Q: The target is a phytanoyl-CoA dioxygenase family protein from Actinomycetes: MSEPEFTDSAGTPALRAAYDALVGPGRWRPRIGMGSFPIRFPHTGAPGDDGWHVEASFAGPDDGPRLSVRSRGRALLLLVLYTDVGPDDAPTLLRPGSHHEVARLLAPHGDDGADWAELCRRAVPATAHLPEVAATGRAGDVYLVHPFVVHRAQPMGAGARGPRIIAQPPLEPAREHAFDLDDPRSPAERVVCEALGR

The starting antibody Fv, numbered sequentially along each chain, is: VH: QLQLQESGPGLVKPSETLTLTCTVSGGSISEEFDAWVWIRQPPGKGLEWIGHIYFFGFSLYNPSLKSRVTVSVDTSKNQFSLKLNSVAATDTALYYCARQGRLDGHRAFDIWGQGTLVTVSS VL: QSALTQPASVSGSPGQSITISCTGTSSILGERTVVSWYQQHPGKAPELMIYKNSKRASGVSDRFSGSKSGNTASLTISGLQAEDEADYYCSSVAGWFTWVFGGGTKLTVL

The two are predicted to dock like this:
Amino acid sequence: MSEPEFTDSAGTPALRAAYDALVGPGRWRPRIGMGSFPIRFPHTGAPGDDGWHVEASFAGPDDGPRLSVRSRGRALLLLVLYTDVGPDDAPTLLRPGSHHEVARLLAPHGDDGADWAELCRRAVPATAHLPEVAATGRAGDVYLVHPFVVHRAQPMGAGARGPRIIAQPPLEPAREHAFDLDDPRSPAERVVCEALGR
Amino acid sequence: QLQLQESGPGLVKPSETLTLTCTVSGGSISEEFDAWVWIRQPPGKGLEWIGHIYFFGFSLYNPSLKSRVTVSVDTSKNQFSLKLNSVAATDTALYYCARQGRLDGHRAFDIWGQGTLVTVSS
Amino acid sequence: QSALTQPASVSGSPGQSITISCTGTSSILGERTVVSWYQQHPGKAPELMIYKNSKRASGVSDRFSGSKSGNTASLTISGLQAEDEADYYCSSVAGWFTWVFGGGTKLTVL
């Protein structure tokens, strides 16, 4: 799969308008050659990040994975479908609403952020009561996911007929921190402020 | 004192599935920020990380093995397990369970089981 | 094959100092990446000796020291003793989520 084709699928006028609506005009940037993020082919069995988790977005002082309440390094999590994905085609599972609890857990850690494993250890059980949604769809569909949403990969079901091809690139923020919680102007920022009672 | 003990078969036939269990005692598998880890050592050779799992159920695997391996946790039994499918003679090794603890922010394998030899032979 | 390269063997006499190297590519042992070291006596499980490049694990003699410069980590054993005869492994992480071991170094005390 070539980088220009990948870039075209994530940078369409409709998607750019959606990024503007969710994150704000001028608050995100296109990556140079969207192929600077890895493309993964899921396999039956263990896809390498099996289990519920939140995405880390920056490296801490020990080079370990972290995330922060202002979402350093990630404006959105994108989920790009390159093949049709039905219920048996290993759709990504999402916990809608989980981003509220993740925001609350991140707030005490400030801009230094929380260690990814420590955050997930708390966030995954705390969101287990929430309903799950399977990210099914057709080739060319893109899910625009809040960076704090708890999600997981899963194995292919018994009825799957071919490989599932997806990518999960970040939407990059225009600045180091994606969210301005003192002046929230986008839906992505406002849901974080609402979770924090601000 | 936290201790780890491997259990499982010492002999497995080719093409079958190897299942090993690690029992954690002297502490809780669910009360740590740690990862619970499988590492193996073929006879006369070095250490190979197989994979590991966090208490919250997220697992990571060595890319060279991940098509055949599953690691799981059972918090009610204070145990975690390794399942390796379709074994071959090259899977003969000492298998260790270990804890990847946090030591001043760094993740290192600070507690090891004694190891269990698994031989793959018909 | 291992992304961390160690010499297959080193030797020294009692009382000497020896150094075991662990060299990675820039993608494995970059500026911010940290290394741990493990000692394994014959028939025994490995034990953590050094973490975070240079910190000794609890109970480890101050004869053991670690350092990292560029893409190379080093384990130094001073005042070599017969009990130091063992295999030594370095370890680090590729990216955030793939752990690797060096190939191991057999230390012989002559």

A: Every structure and binding outcome here comes from prediction, not measurement.

Q: The first step changes light-chain Val93 to Arg in CDR-L3, where valine has no steady target contact. Is the variant predicted to bind less well than the starting design?

A: No, better, and it becomes the incumbent. Arg93 forms a salt bridge with target Asp62 and rests against Gly64, so its length and positive charge probably reach an acidic loop that valine cannot. Among other shifts, light-chain Thr33 gains a hydrogen bond to target Asp63, while light-chain Trp96 loses one to that residue's backbone.

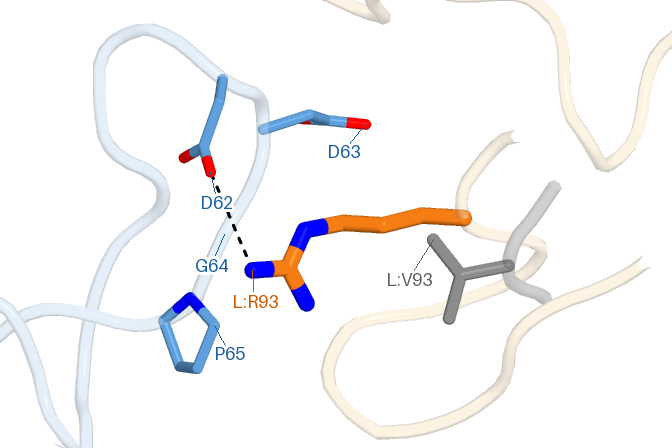
Light-chain Val93 to Arg, with the old side chain gray, the new one orange and target Asp62, Asp63, Gly64 and Pro65 blue. Throughout, dashed lines are the polar contacts of just the one model drawn; the description keeps to bonds found in a majority of the models.

Q: Heavy-chain Leu60 in CDR-H2 also lacks a steady contact. Does Leu60 to Ser bring stronger predicted binding?

A: Yes, stronger binding results, and the replacement is carried forward. Serine makes no lasting contact either, and heavy-chain Arg107 loses its salt bridge to target Asp115. The contacts do not explain the gain.

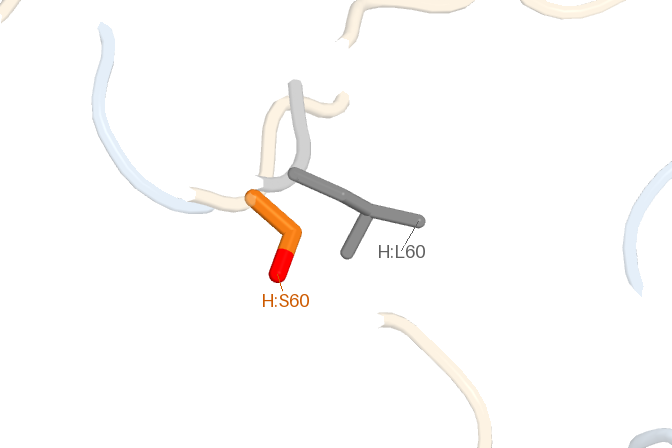
Heavy-chain Leu60 to Ser, with no target residue near enough to draw.

Q: Light-chain Trp96 in CDR-L3 lies against target Ala56 through Ala59, Gly64 and Pro65. Is the Trp96 to His variant expected to bind more tightly than the incumbent?

A: No, far less tightly, so tryptophan stays. The variant cannot be placed reliably on the target, leaving its contacts unknown. A smaller, more polar ring probably cannot cover this broad patch.

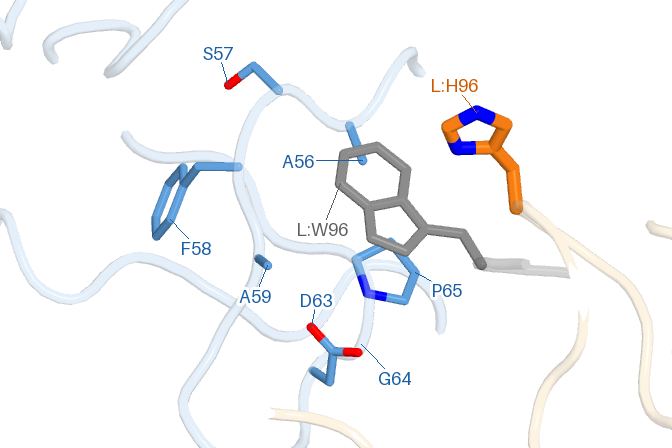
Light-chain Trp96 to His, overlaid on the incumbent's pose beside target Ala56 through Ala59 and Asp63 through Pro65.

Q: Heavy-chain Phe33 in CDR-H1 touches target Ala117, Glu118 and Arg121. Is Phe33 to Tyr predicted to bind less well?

A: No, about as well, and the incumbent stands. Tyrosine meets the same three helix residues, and its hydroxyl appears to add nothing.

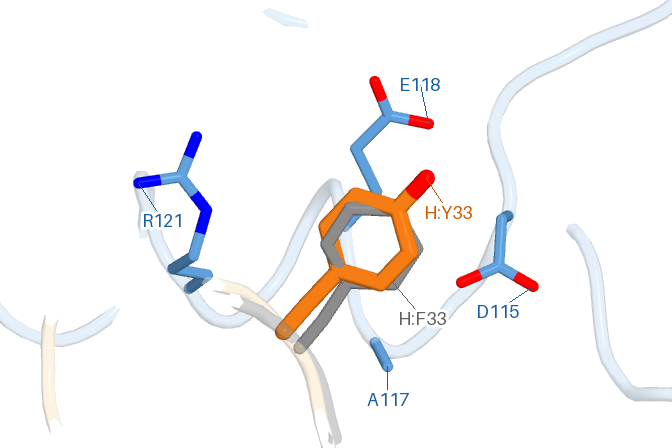
Heavy-chain Phe33 to Tyr, with target Asp115, Ala117, Glu118 and Arg121.

Q: Heavy-chain Gly105 in CDR-H3 only grazes target Asp62. Does Gly105 to Gln strengthen binding?

A: No; predicted binding roughly matches the incumbent's, so glycine remains. Despite its length, glutamine also just brushes Asp62.

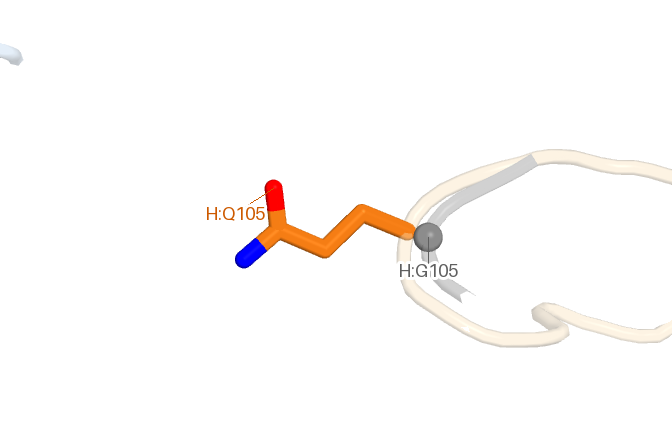
Heavy-chain Gly105 to Gln, with no target residue close enough to show.

Q: Does the smaller replacement at that marginal contact, heavy-chain Gly105 to Ala, give tighter modelled binding?

A: No, about as tight, and it is not kept. Alanine hardly reaches target Asp62. Heavy-chain Arg102 and Arg107 gain contacts with target Asp115, the latter a salt bridge, without evident benefit.

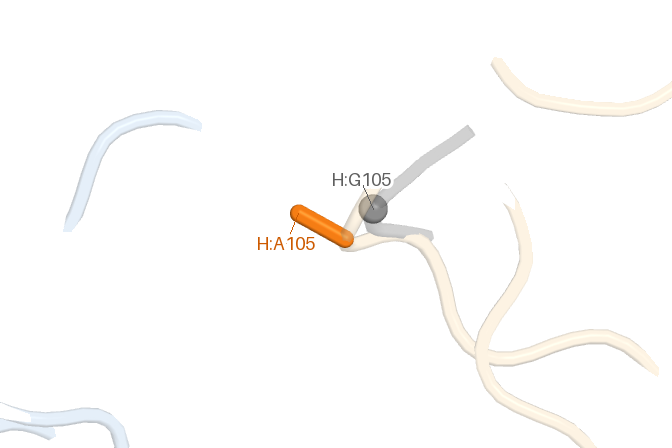
Heavy-chain Gly105 to Ala, with no target residue within drawing range.

Q: Next is light-chain Trp96 to Met, replacing the ring that spans target Ala56 through Ala59, Gly64 and Pro65. Is this variant expected to bind less well?

A: Yes, far less well, and tryptophan is retained. Again no trustworthy bound arrangement emerges. Since both histidine and the flexible, hydrophobic methionine fall short, the patch seems to need tryptophan's wide, flat surface.

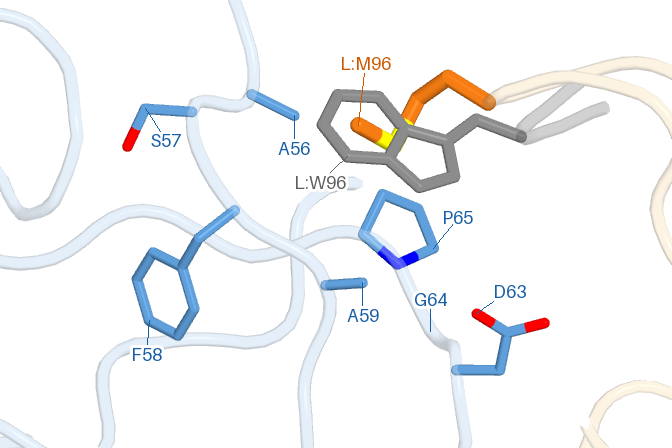
Light-chain Trp96 to Met, with target Ala56 through Ala59 and Asp63 through Pro65.

Q: Heavy-chain Phe33 still sits against target Ala117, Glu118 and Arg121. Does Phe33 to Asp bring stronger binding?

A: Yes, stronger binding is predicted, making this the incumbent. Aspartate keeps touching target Ala117 and Glu118, loses Arg121 and forms a hydrogen bond to the Glu118 backbone. That bond, which neither aromatic residue makes, may outweigh the repulsion expected from nearby target Asp115 and Glu118.

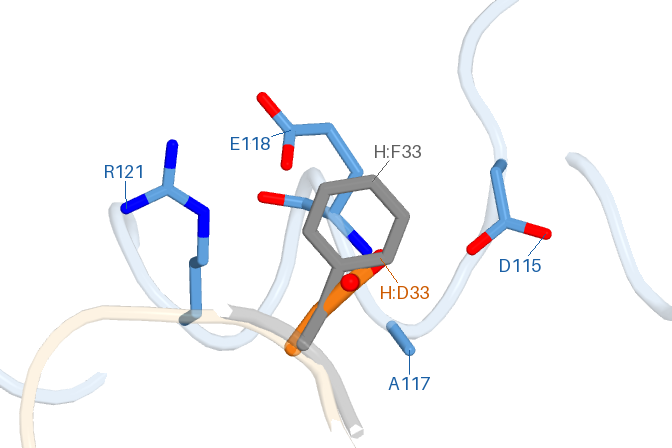
Heavy-chain Phe33 to Asp, with target Asp115, Ala117, Glu118 and Arg121.

Q: Heavy-chain Tyr54 in CDR-H2 leans on target Trp116 and Ala117. Is Tyr54 to Phe modelled to bind more tightly?

A: No, about as tightly, so tyrosine stays. Phenylalanine preserves both contacts, suggesting that the hydroxyl is dispensable.

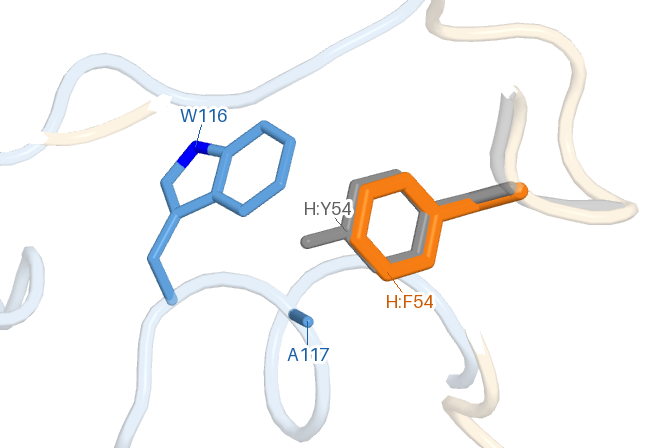
Heavy-chain Tyr54 to Phe, with target Trp116 and Ala117.

Q: Heavy-chain Tyr61 in CDR-H2 contacts target Gly48. Is Tyr61 to Ser predicted to bind less well?

A: No, about equally well, though it is not adopted. Serine scarcely meets Gly48, so the ring's contact with that loop probably contributes little.

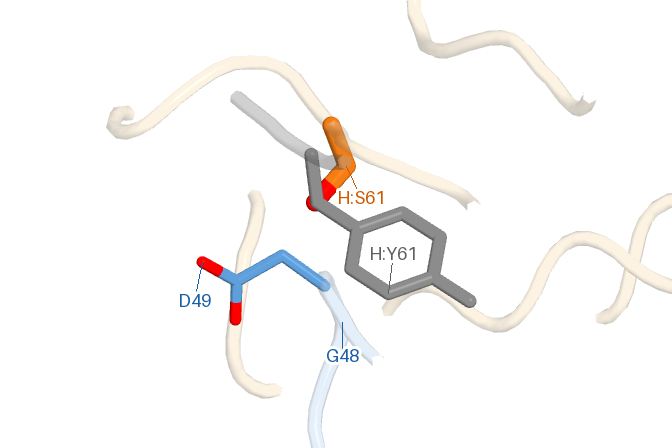
Heavy-chain Tyr61 to Ser, with target Gly48 and Asp49.

Q: Heavy-chain Phe58 in CDR-H2 nestles against target Asp50, His53 and Trp116. Does Phe58 to Met strengthen binding?

A: No; computed binding is about level, and phenylalanine remains. Methionine keeps target His53 and Trp116 and trades Asp50 for Gly51, while heavy-chain Ser59 loses its backbone hydrogen bond to target Asp50. A flexible hydrophobic side chain apparently suffices here.

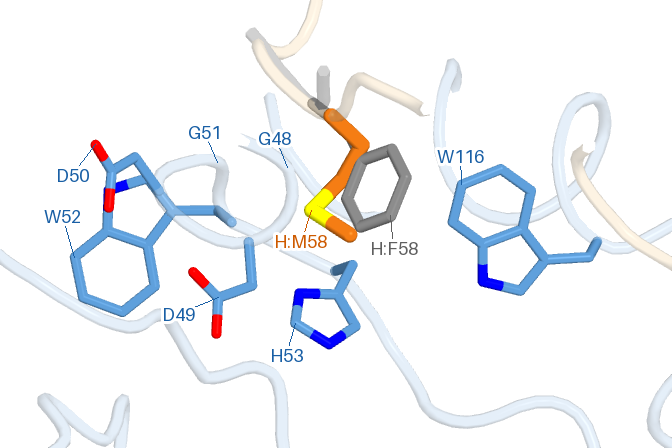
Heavy-chain Phe58 to Met, with target Gly48 through His53 and Trp116.

Q: Heavy-chain Phe56 in CDR-H2 covers target Trp116, Cys120, Arg121 and Val124. Is Phe56 to Leu expected to bind more tightly?

A: No, far less tightly, so the incumbent holds. Leucine retains target Arg121 and Val124 but loses Trp116 and Cys120, and contacts shift in both antibody chains. It is probably too small to span this helix face.

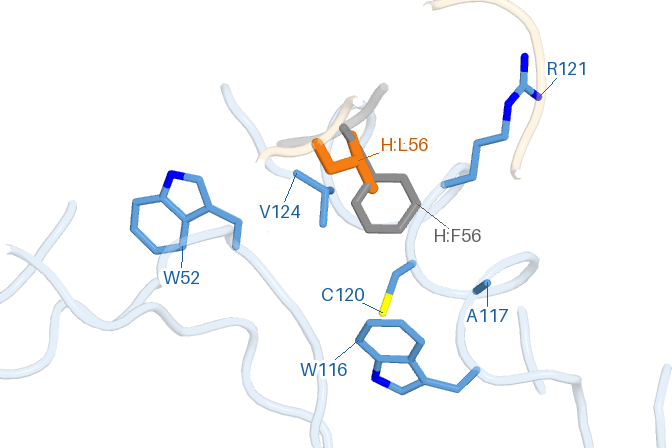
Heavy-chain Phe56 to Leu, with target Trp116, Cys120, Arg121 and Val124.

Q: Against those same four helix residues, is heavy-chain Phe56 to Trp predicted to bind less well?

A: No, about as well, and phenylalanine stays. Tryptophan keeps all four contacts and adds target Ala117. An aromatic ring that spans the site seems to matter, with no reward for extra bulk.

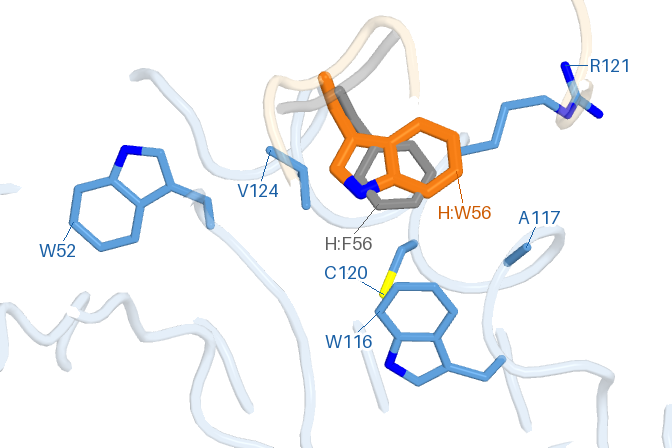
Heavy-chain Phe56 to Trp, with target Trp116, Ala117, Cys120, Arg121 and Val124.

Q: Light-chain Thr33 in CDR-L1 rests on target Asp63. Does Thr33 to Ile bring stronger binding?

A: No; predicted binding is much the same, so threonine is kept. Isoleucine also touches Asp63, which suggests this contact does not depend on a hydroxyl.

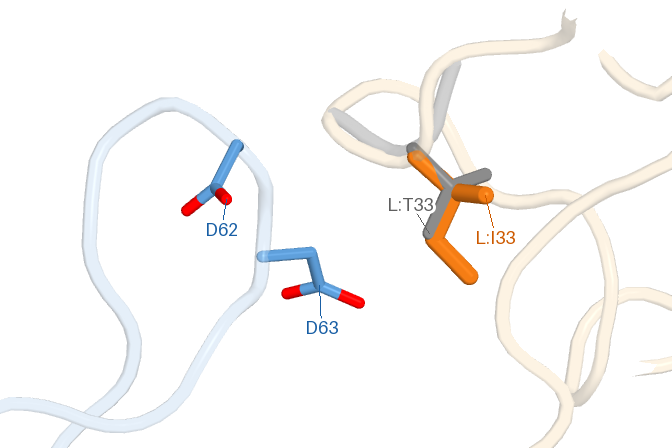
Light-chain Thr33 to Ile, with target Asp62 and Asp63.

Q: Light-chain Arg32 in CDR-L1 meets target Ala59 and Asp63. Is Arg32 to Lys modelled to bind more tightly?

A: No, about as tightly, and arginine remains. Lysine loses target Ala59 but stays against Asp63, where either positive side chain may serve.

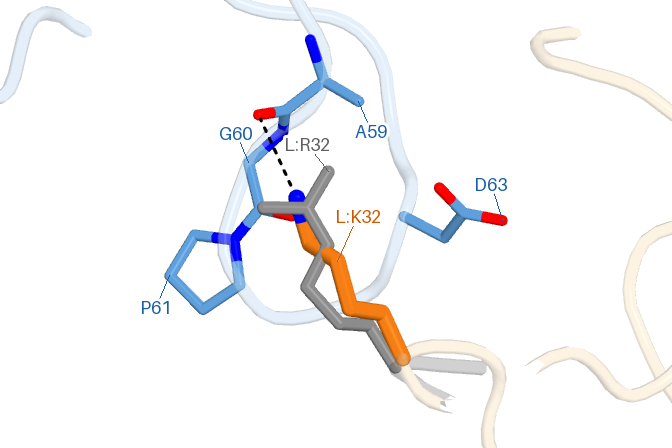
Light-chain Arg32 to Lys, with target Ala59, Gly60, Pro61 and Asp63.

Q: Which design ranks best overall?

A: The one combining light-chain Val93 to Arg with heavy-chain Leu60 to Ser and Phe33 to Asp. It is predicted to bind far better than the start, with a confidently modelled interface. Its sequence is: VH: QLQLQESGPGLVKPSETLTLTCTVSGGSISEEDDAWVWIRQPPGKGLEWIGHIYFFGFSSYNPSLKSRVTVSVDTSKNQFSLKLNSVAATDTALYYCARQGRLDGHRAFDIWGQGTLVTVSS VL: QSALTQPASVSGSPGQSITISCTGTSSILGERTVVSWYQQHPGKAPELMIYKNSKRASGVSDRFSGSKSGNTASLTISGLQAEDEADYYCSSRAGWFTWVFGGGTKLTVL

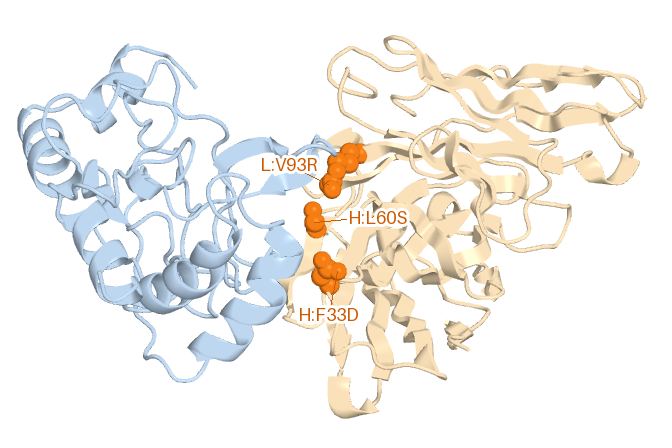
The final complex, with the target pale blue, the binder pale orange and side chains that differ from the start as orange spheres.

Q: What does this target want from a binder?

A: The predictions favor two aromatic anchors: light-chain Trp96 across target Ala56 through Ala59, Gly64 and Pro65, and phenylalanine or tryptophan at heavy-chain 56 against the helix bearing target Trp116 and Cys120. They also favor light-chain Arg93 pairing with target Asp62, heavy-chain Asp33 reaching the target Glu118 backbone and, for unclear reasons, heavy-chain Ser60.

Heavy-chain 54 accepts tyrosine or phenylalanine, and heavy-chain 58 phenylalanine or methionine. Heavy-chain 61 and 105 and light-chain 32 and 33 tolerate the replacements tried. The thing to avoid is shrinking either anchor, which sharply weakens predicted binding even when the replacement is hydrophobic.